Designing a minibinder for a bacterial mRNA interferase

The target is a bacterial mRNA interferase.

Target sequence: MVSKEIRQNEIWLVNYEPSRKGELGKTARPSIVVQNNEGCVLLDTITVIPTSTKIEQYDEIYIYLKPTKQNGLNKPSAAICSHLYTISKNNFIKKIGTLNQQEIETITRAITLHLDIDV

Starting binder: MKEEIIKILKKIVKDLLKFIAKETREHAEGEYSDEDSDAFWNGIPELFDIALDIRKIIKELEN

Folding the sequences together gives this model.
Amino acid sequence: MVSKEIRQNEIWLVNYEPSRKGELGKTARPSIVVQNNEGCVLLDTITVIPTSTKIEQYDEIYIYLKPTKQNGLNKPSAAICSHLYTISKNNFIKKIGTLNQQEIETITRAITLHLDIDV
Amino acid sequence: MKEEIIKILKKIVKDLLKFIAKETREHAEGEYSDEDSDAFWNGIPELFDIALDIRKIIKELEN
């Protein structure tokens, strides 16, 4: 049995906190892996940012991604770059796709701005 | 005076982020040639770089 190999800049379907009754599929969302690859290998958790096709708040940092064959999204989806979640590898359901270089550059800058990191 | 400048700079960053979100949504929902899409996506990081530069100025003024 091959374990899941989760890597930076991949998009995975991730189950966000089904804690209350195993309501798995209802909280699953395409999510972008923003953790470096060394951490992806060594840690039991992966840090991601979620995507959503619906934005309900106004003062967040988000970037809409166009669906492409490479990124595997089915609809225009907002990468919510202000919302970082650390999720157990066990909650990663399947790989959907991978960001292209332009998406990587944009999302990295948005996260840098959100975290106020000097670069 | 310094507090007023910081307030203005923070508003500019917020407005720029709203603009980026709006423009990326419009682009993602539309149909564009590969050339137009490349031009669009080459520009978005530049807008973020402006926002990052303004944030650096805000930090210097707050110190």

All structures and binding outcomes here are computed predictions, not measurements.

1. What happens with R25->K and E31->N? The binder's R25, in its first helix, rests on target Y64, and its loop residue E31 grazes target K66. Predicted binding is about the same, so the starting design remains the current lead. K25 still rests on Y64, while N31 makes no lasting contact. Lysine's long, charged side chain probably substitutes adequately for arginine here.

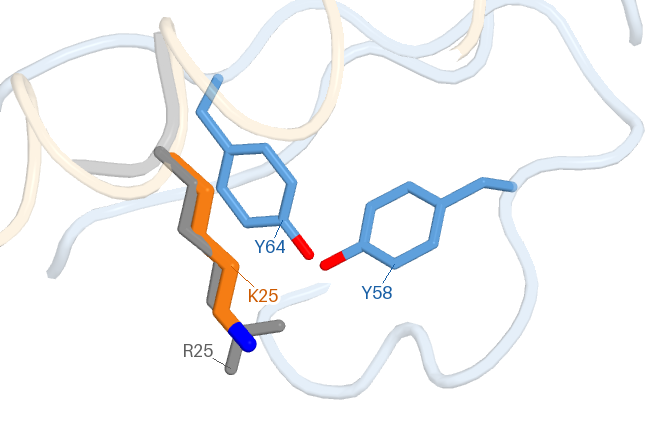
R25->K near target Y58 and Y64, with the old side chain gray, the new one orange and target residues blue. Dashes in these pictures mark polar contacts in a single prediction; the description keeps to bonds found in a majority of the models.

2. How do K14->R and A28->E fare? In the first helix, K14 brushes target D59 and A28 nestles against target Y64, K66 and P76. This mutant is predicted to bind much more weakly, and it has no reliable placement on the target. Glutamate may be too large for alanine's niche, though either swap could be responsible.

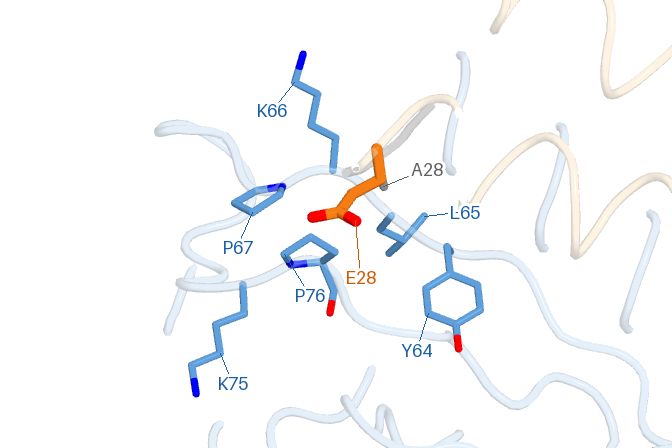
A28->E laid onto the earlier pose, near target Y64, K66 and P76.

3. What about K14->R, T24->Y and D38->Y? K14 and the second helix's D38 lightly touch target D59 and Q102, respectively. T24 lies against target I63 and Y64 and hydrogen-bonds to the Y64 backbone. Predicted binding is far weaker, and the model cannot settle on an arrangement. A tyrosine ring plausibly cannot fit where threonine meets the target's strand.

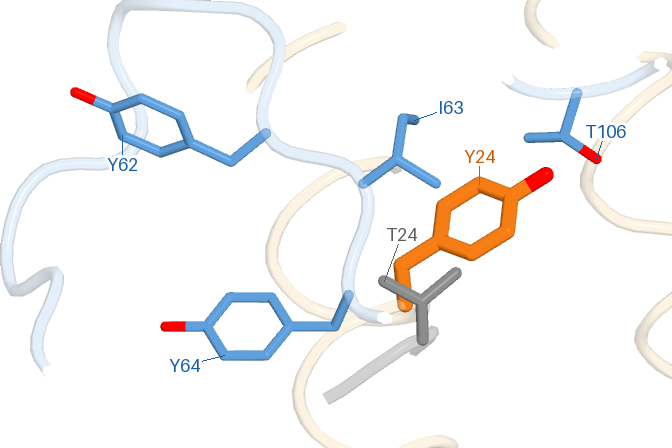
T24->Y beside target Y62, I63 and Y64.

4. What do Y32->R and L52->W do? Y32, in the loop, skims target K66, while L52, in the second helix, sits on target T112 and L113. Predicted binding is much stronger, and this mutant becomes the current lead. R32 only skims K66, but W52 spans target L113, D116, I117 and D118. The broad ring is the likelier contributor, although neither swap is tested alone. Elsewhere, binder A21 and K22 gain contact with target Y58 and binder R25 bonds to the target's I55 backbone, while a few second-helix contacts disappear.

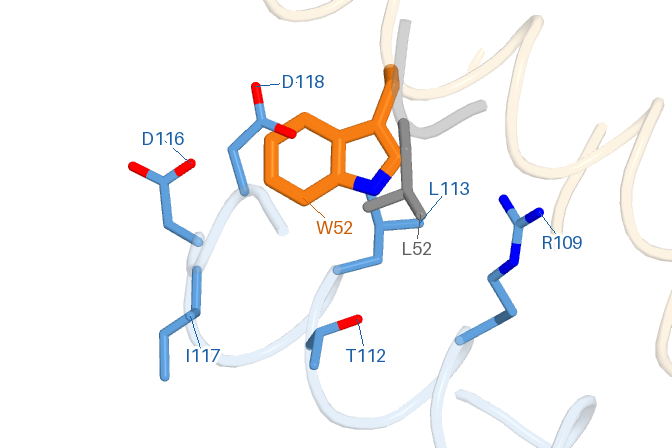
L52->W among target T112, L113, D116, I117 and D118.

5. How does the current lead respond to T24->S, R25->L and R55->Y? T24 grips the target's strand, and R25 hydrogen-bonds to target I55, Y58 and Y64. Binder R55, in the second helix, bonds to the target's L113 backbone and pairs with target D116. The prediction is much weaker binding, with no dependable structure for the complex. Leucine cannot form side-chain hydrogen bonds and serine lacks threonine's methyl group, so several anchors may go at once.

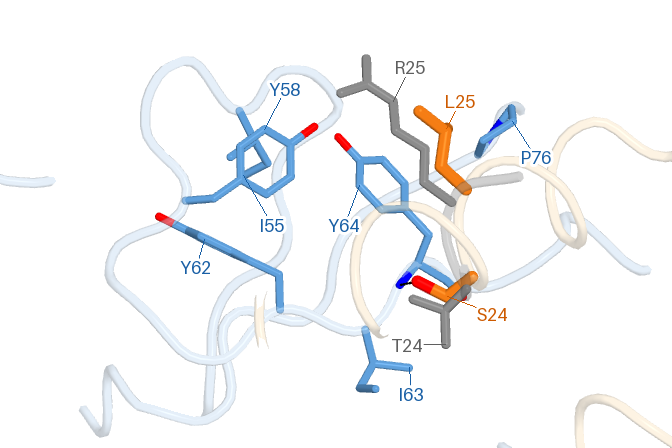
R25->L and T24->S near target I55, Y58, I63 and Y64.

6. What follows from I20->V, P45->A and D49->W? I20, in the first helix, grazes target I63. In the second, P45 grazes target E105 and R109, and D49 forms a salt bridge with R109. Predicted binding hardly changes, and the swaps are not kept. A45 now leans on R109, W49 only brushes it, and binder W52 loses contact with target D116. The salt bridge seems dispensable, at least in this combination.

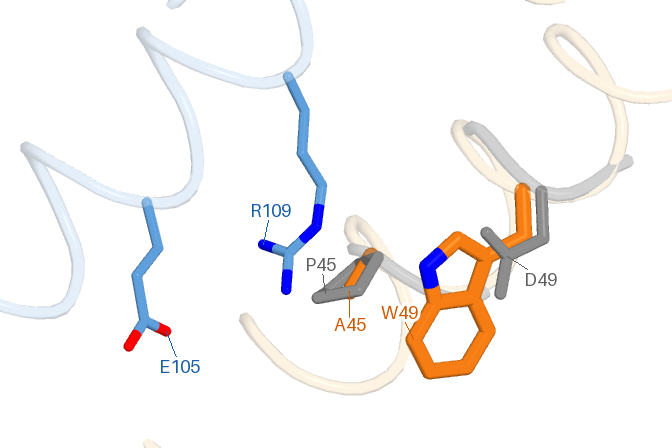
P45->A and D49->W beside target E105 and R109.

7. What is the effect of I20->L, D38->K and R55->Q? I20 has slight contact with target I63, D38 hydrogen-bonds to target Q102, and R55 engages target L113 and D116. Binding is predicted to be far weaker. L20 and K38 make no consistent contact, and Q55 rests on L113 without polar bonds. Binder R25 also loses its bond to target I55. These combined losses may explain the drop, but no single swap can be blamed.

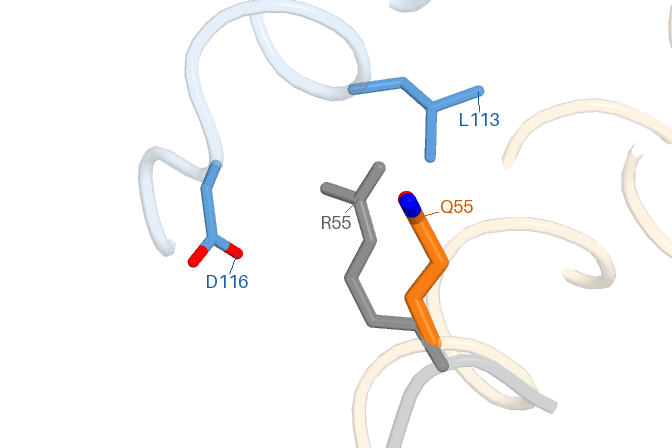
R55->Q next to target L113 and D116.

8. How do L17->I, A28->I and P45->K work together? L17, in the first helix, lies on target I61 and L113. A28 fits against target Y64, K66 and P76, and P45 skims target E105 and R109. Much weaker binding is predicted. Yet I17 keeps its partners, I28 adds target L65, and K45 forms a salt bridge with E105. Binder A21, K22 and R25 lose contacts with target Y58 or I55, so extra bulk at 28 may displace the first helix.

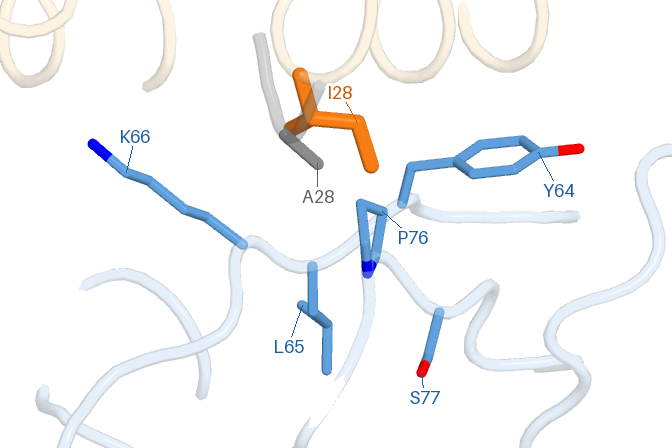
A28->I among target Y64, L65, K66 and P76.

9. What comes of G30->N, N42->D and F48->E? The backbone of loop residue G30 hydrogen-bonds to target K66. In the second helix, N42 brushes target Q102, and F48 sits among target I63, R109, A110 and L113. Predicted binding becomes far weaker, and the binder's position is uncertain. Putting a charge into phenylalanine's largely hydrophobic pocket is a likely cause.

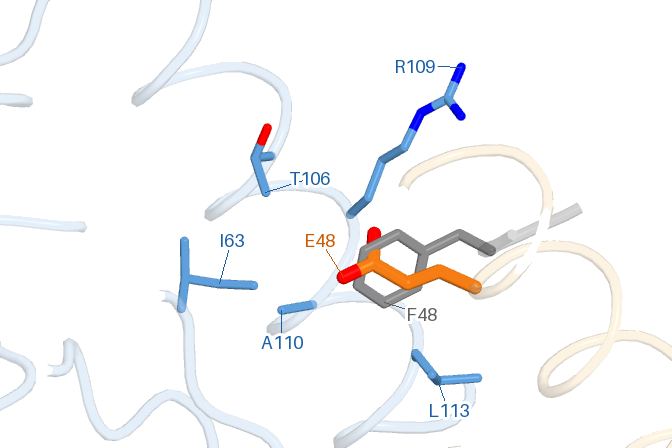
F48->E near target I63, R109, A110 and L113.

10. What happens with K18->R, E29->D and E31->Q? In the first helix, K18 rests on target Y58 and E29 on target P76, while E31 grazes target K66. Although each swap is conservative, predicted binding is much weaker. R18 keeps Y58, but the shorter D29 scarcely reaches P76 and Q31 has no regular partner. Binder R25, A28 and G30 each lose a contact, suggesting that this end of the helix loosens.

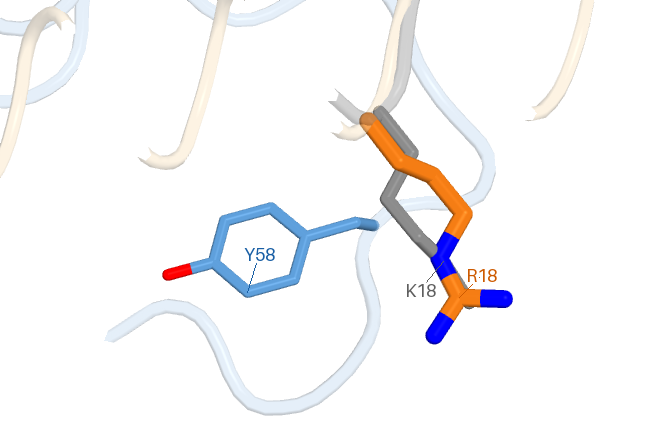
R18, from the K18->R swap, beside target Y58.

11. How does a mutant with F48->A, D49->P and A51->Y behave? All three sit in the second helix, where F48 fills its pocket, D49 pairs with target R109 and A51 touches target L113. It is predicted to bind far more weakly, and no trustworthy complex emerges. Alanine probably leaves a cavity, proline may kink the helix, and tyrosine may crowd L113.

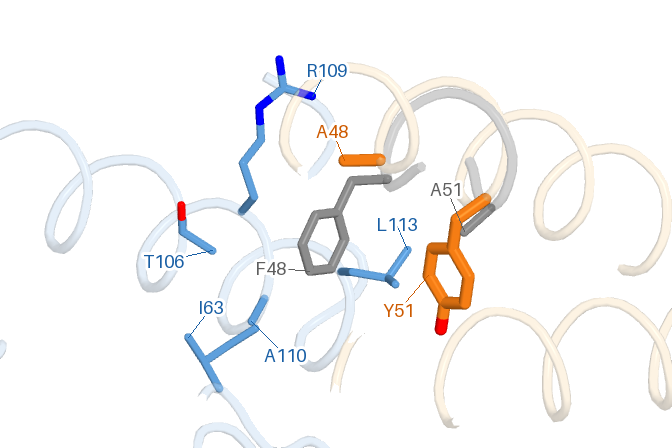
F48->A and A51->Y laid onto the earlier pose, near target I63, A110 and L113.

12. What about K18->A, A21->F and R32->Y? K18 touches target Y58, A21 tucks against target Y58 and Y62, and R32 skims target K66. The result is much weaker predicted binding. F21 reaches target I55, Y62 and Y64, but A18 loses its contact, as do binder K22 and R25 with Y58. Y32 still skims K66. The new ring may intrude on the space R25 uses.

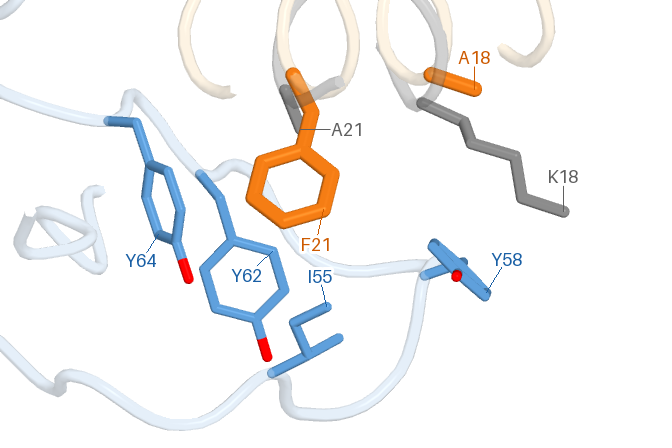
A21->F and K18->A near target I55, Y58, Y62 and Y64.

13. What do I20->V, H27->K and I44->R bring? These binder residues only brush target I63, K66 and T106, respectively. Predicted binding is far weaker, with no convincing placement, and such light contacts do not explain it. V20 is tolerated in mutant 6, which casts suspicion on the two new positive charges.

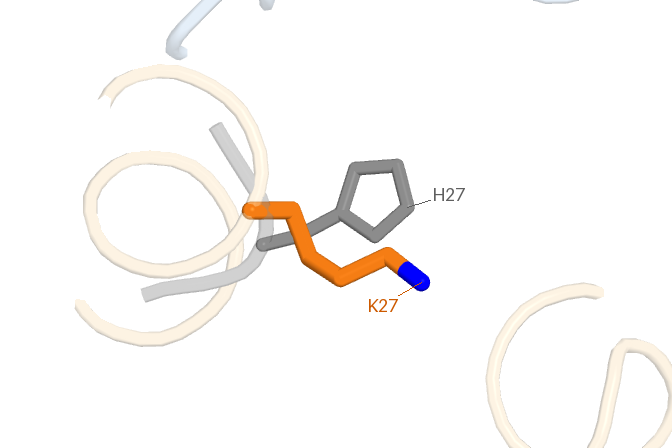
H27->K laid onto the earlier pose, with no target residue close enough to draw.

14. How do P45->K, R55->Q and K59->R fare? Along the second helix, P45 grazes target E105 and R109, R55 bonds to target L113 and D116, and K59 pairs with D116. Predicted binding is stronger, making this mutant the current lead. K45 lies along target E105, T106 and R109, with a salt bridge to E105 and a hydrogen bond to target Q102. Q55 hydrogen-bonds to both L113 and D116, R59 keeps the salt bridge, and binder F48 gains target I61 and T106. Lysine's reach probably helps, though the credit is shared. K45 and Q55 each appear earlier in mutants with weaker predicted binding, so the accompanying swaps seem to matter.

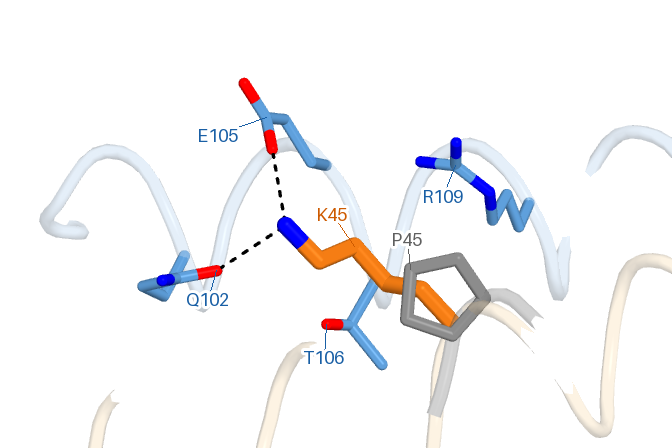
P45->K beside target Q102, E105, T106 and R109.

15. What is the effect of R25->V with F48->E? R25 bonds to target I55 and Y58 and rests on target Y64, while F48 fills the pocket between the target's strand and helix. Binding is predicted to be much weaker, and the complex cannot be modelled reliably. Each helix probably loses an anchor, since valine cannot make arginine's bonds and glutamate suits a greasy pocket poorly.

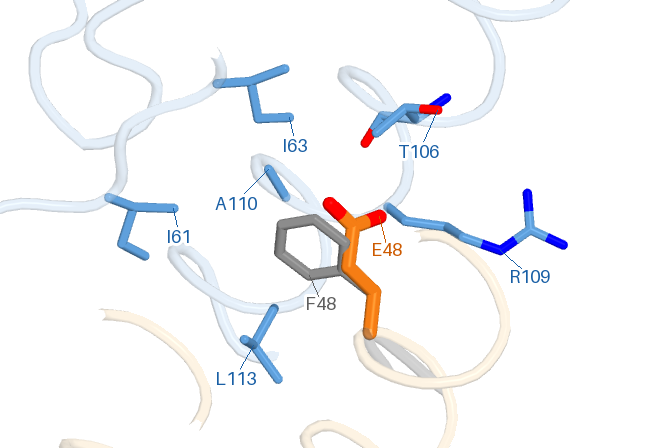
F48->E laid onto the earlier pose, among target I61, I63, A110 and L113.

16. What follows from A21->N and E31->Q? A21 sits against target Y58 and Y62, and E31 has no stable partner. Predicted binding is weaker, so the current lead stands. Q31 brushes target K66, and N21 keeps only Y62. Binder K18 and K22 lose Y58, and binder R25 loses its bond to target I55. As with phenylalanine, a larger residue at 21 may disturb the fit against this target loop.

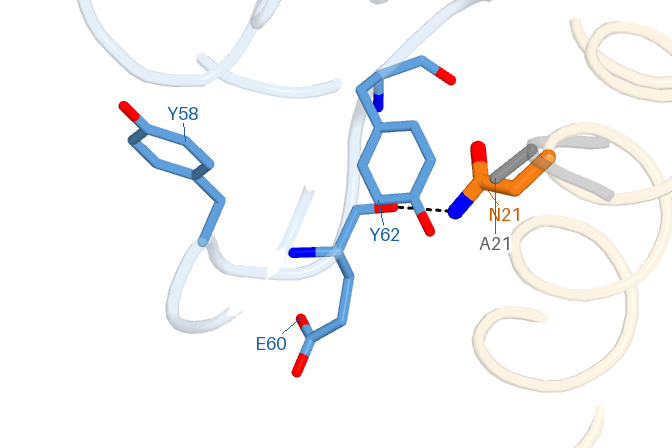
A21->N near target Y58, E60 and Y62.

The best design overall is mutant 14, which carries Y32->R, P45->K, L52->W, R55->Q and K59->R. Its predicted binding is much stronger than the starting design's, and its interface is modelled with confidence.

Final binder: MKEEIIKILKKIVKDLLKFIAKETREHAEGERSDEDSDAFWNGIKELFDIAWDIQKIIRELEN

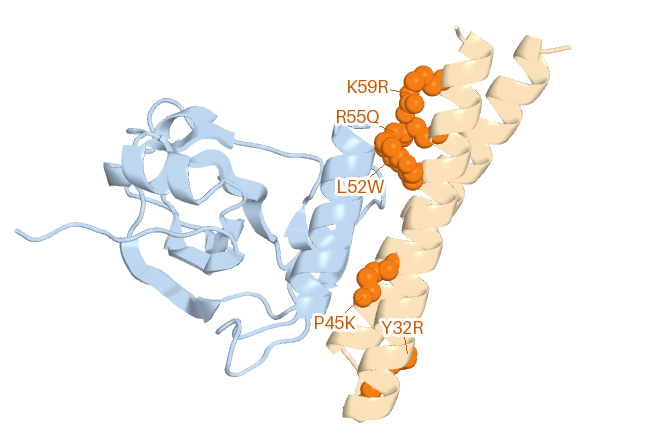
The final complex, with the target pale blue, the binder pale orange and changed side chains as orange spheres.

In the binder's first helix, the predictions favor small residues at 21 and 28, threonine at 24 against the target's Y64 backbone, and a long, positive side chain at 25. K18 and K22 help cover target Y58, and L17 rests on target I61.

In the second helix, they favor large aromatics: W41 by target I63 and T106, F48 in the hydrophobic pocket, and W52 across target L113 and I117. Around these, binder D38 and K45 suit target Q102 and E105, while a hydrogen-bond donor at 55 and a positive charge at 59 suit target D116.

The predictions argue against bulk at binder positions 21, 24 and 28, short hydrophobic residues at 25, and a small or charged residue at 48. Because every mutant combines swaps, these position-by-position preferences remain inferences.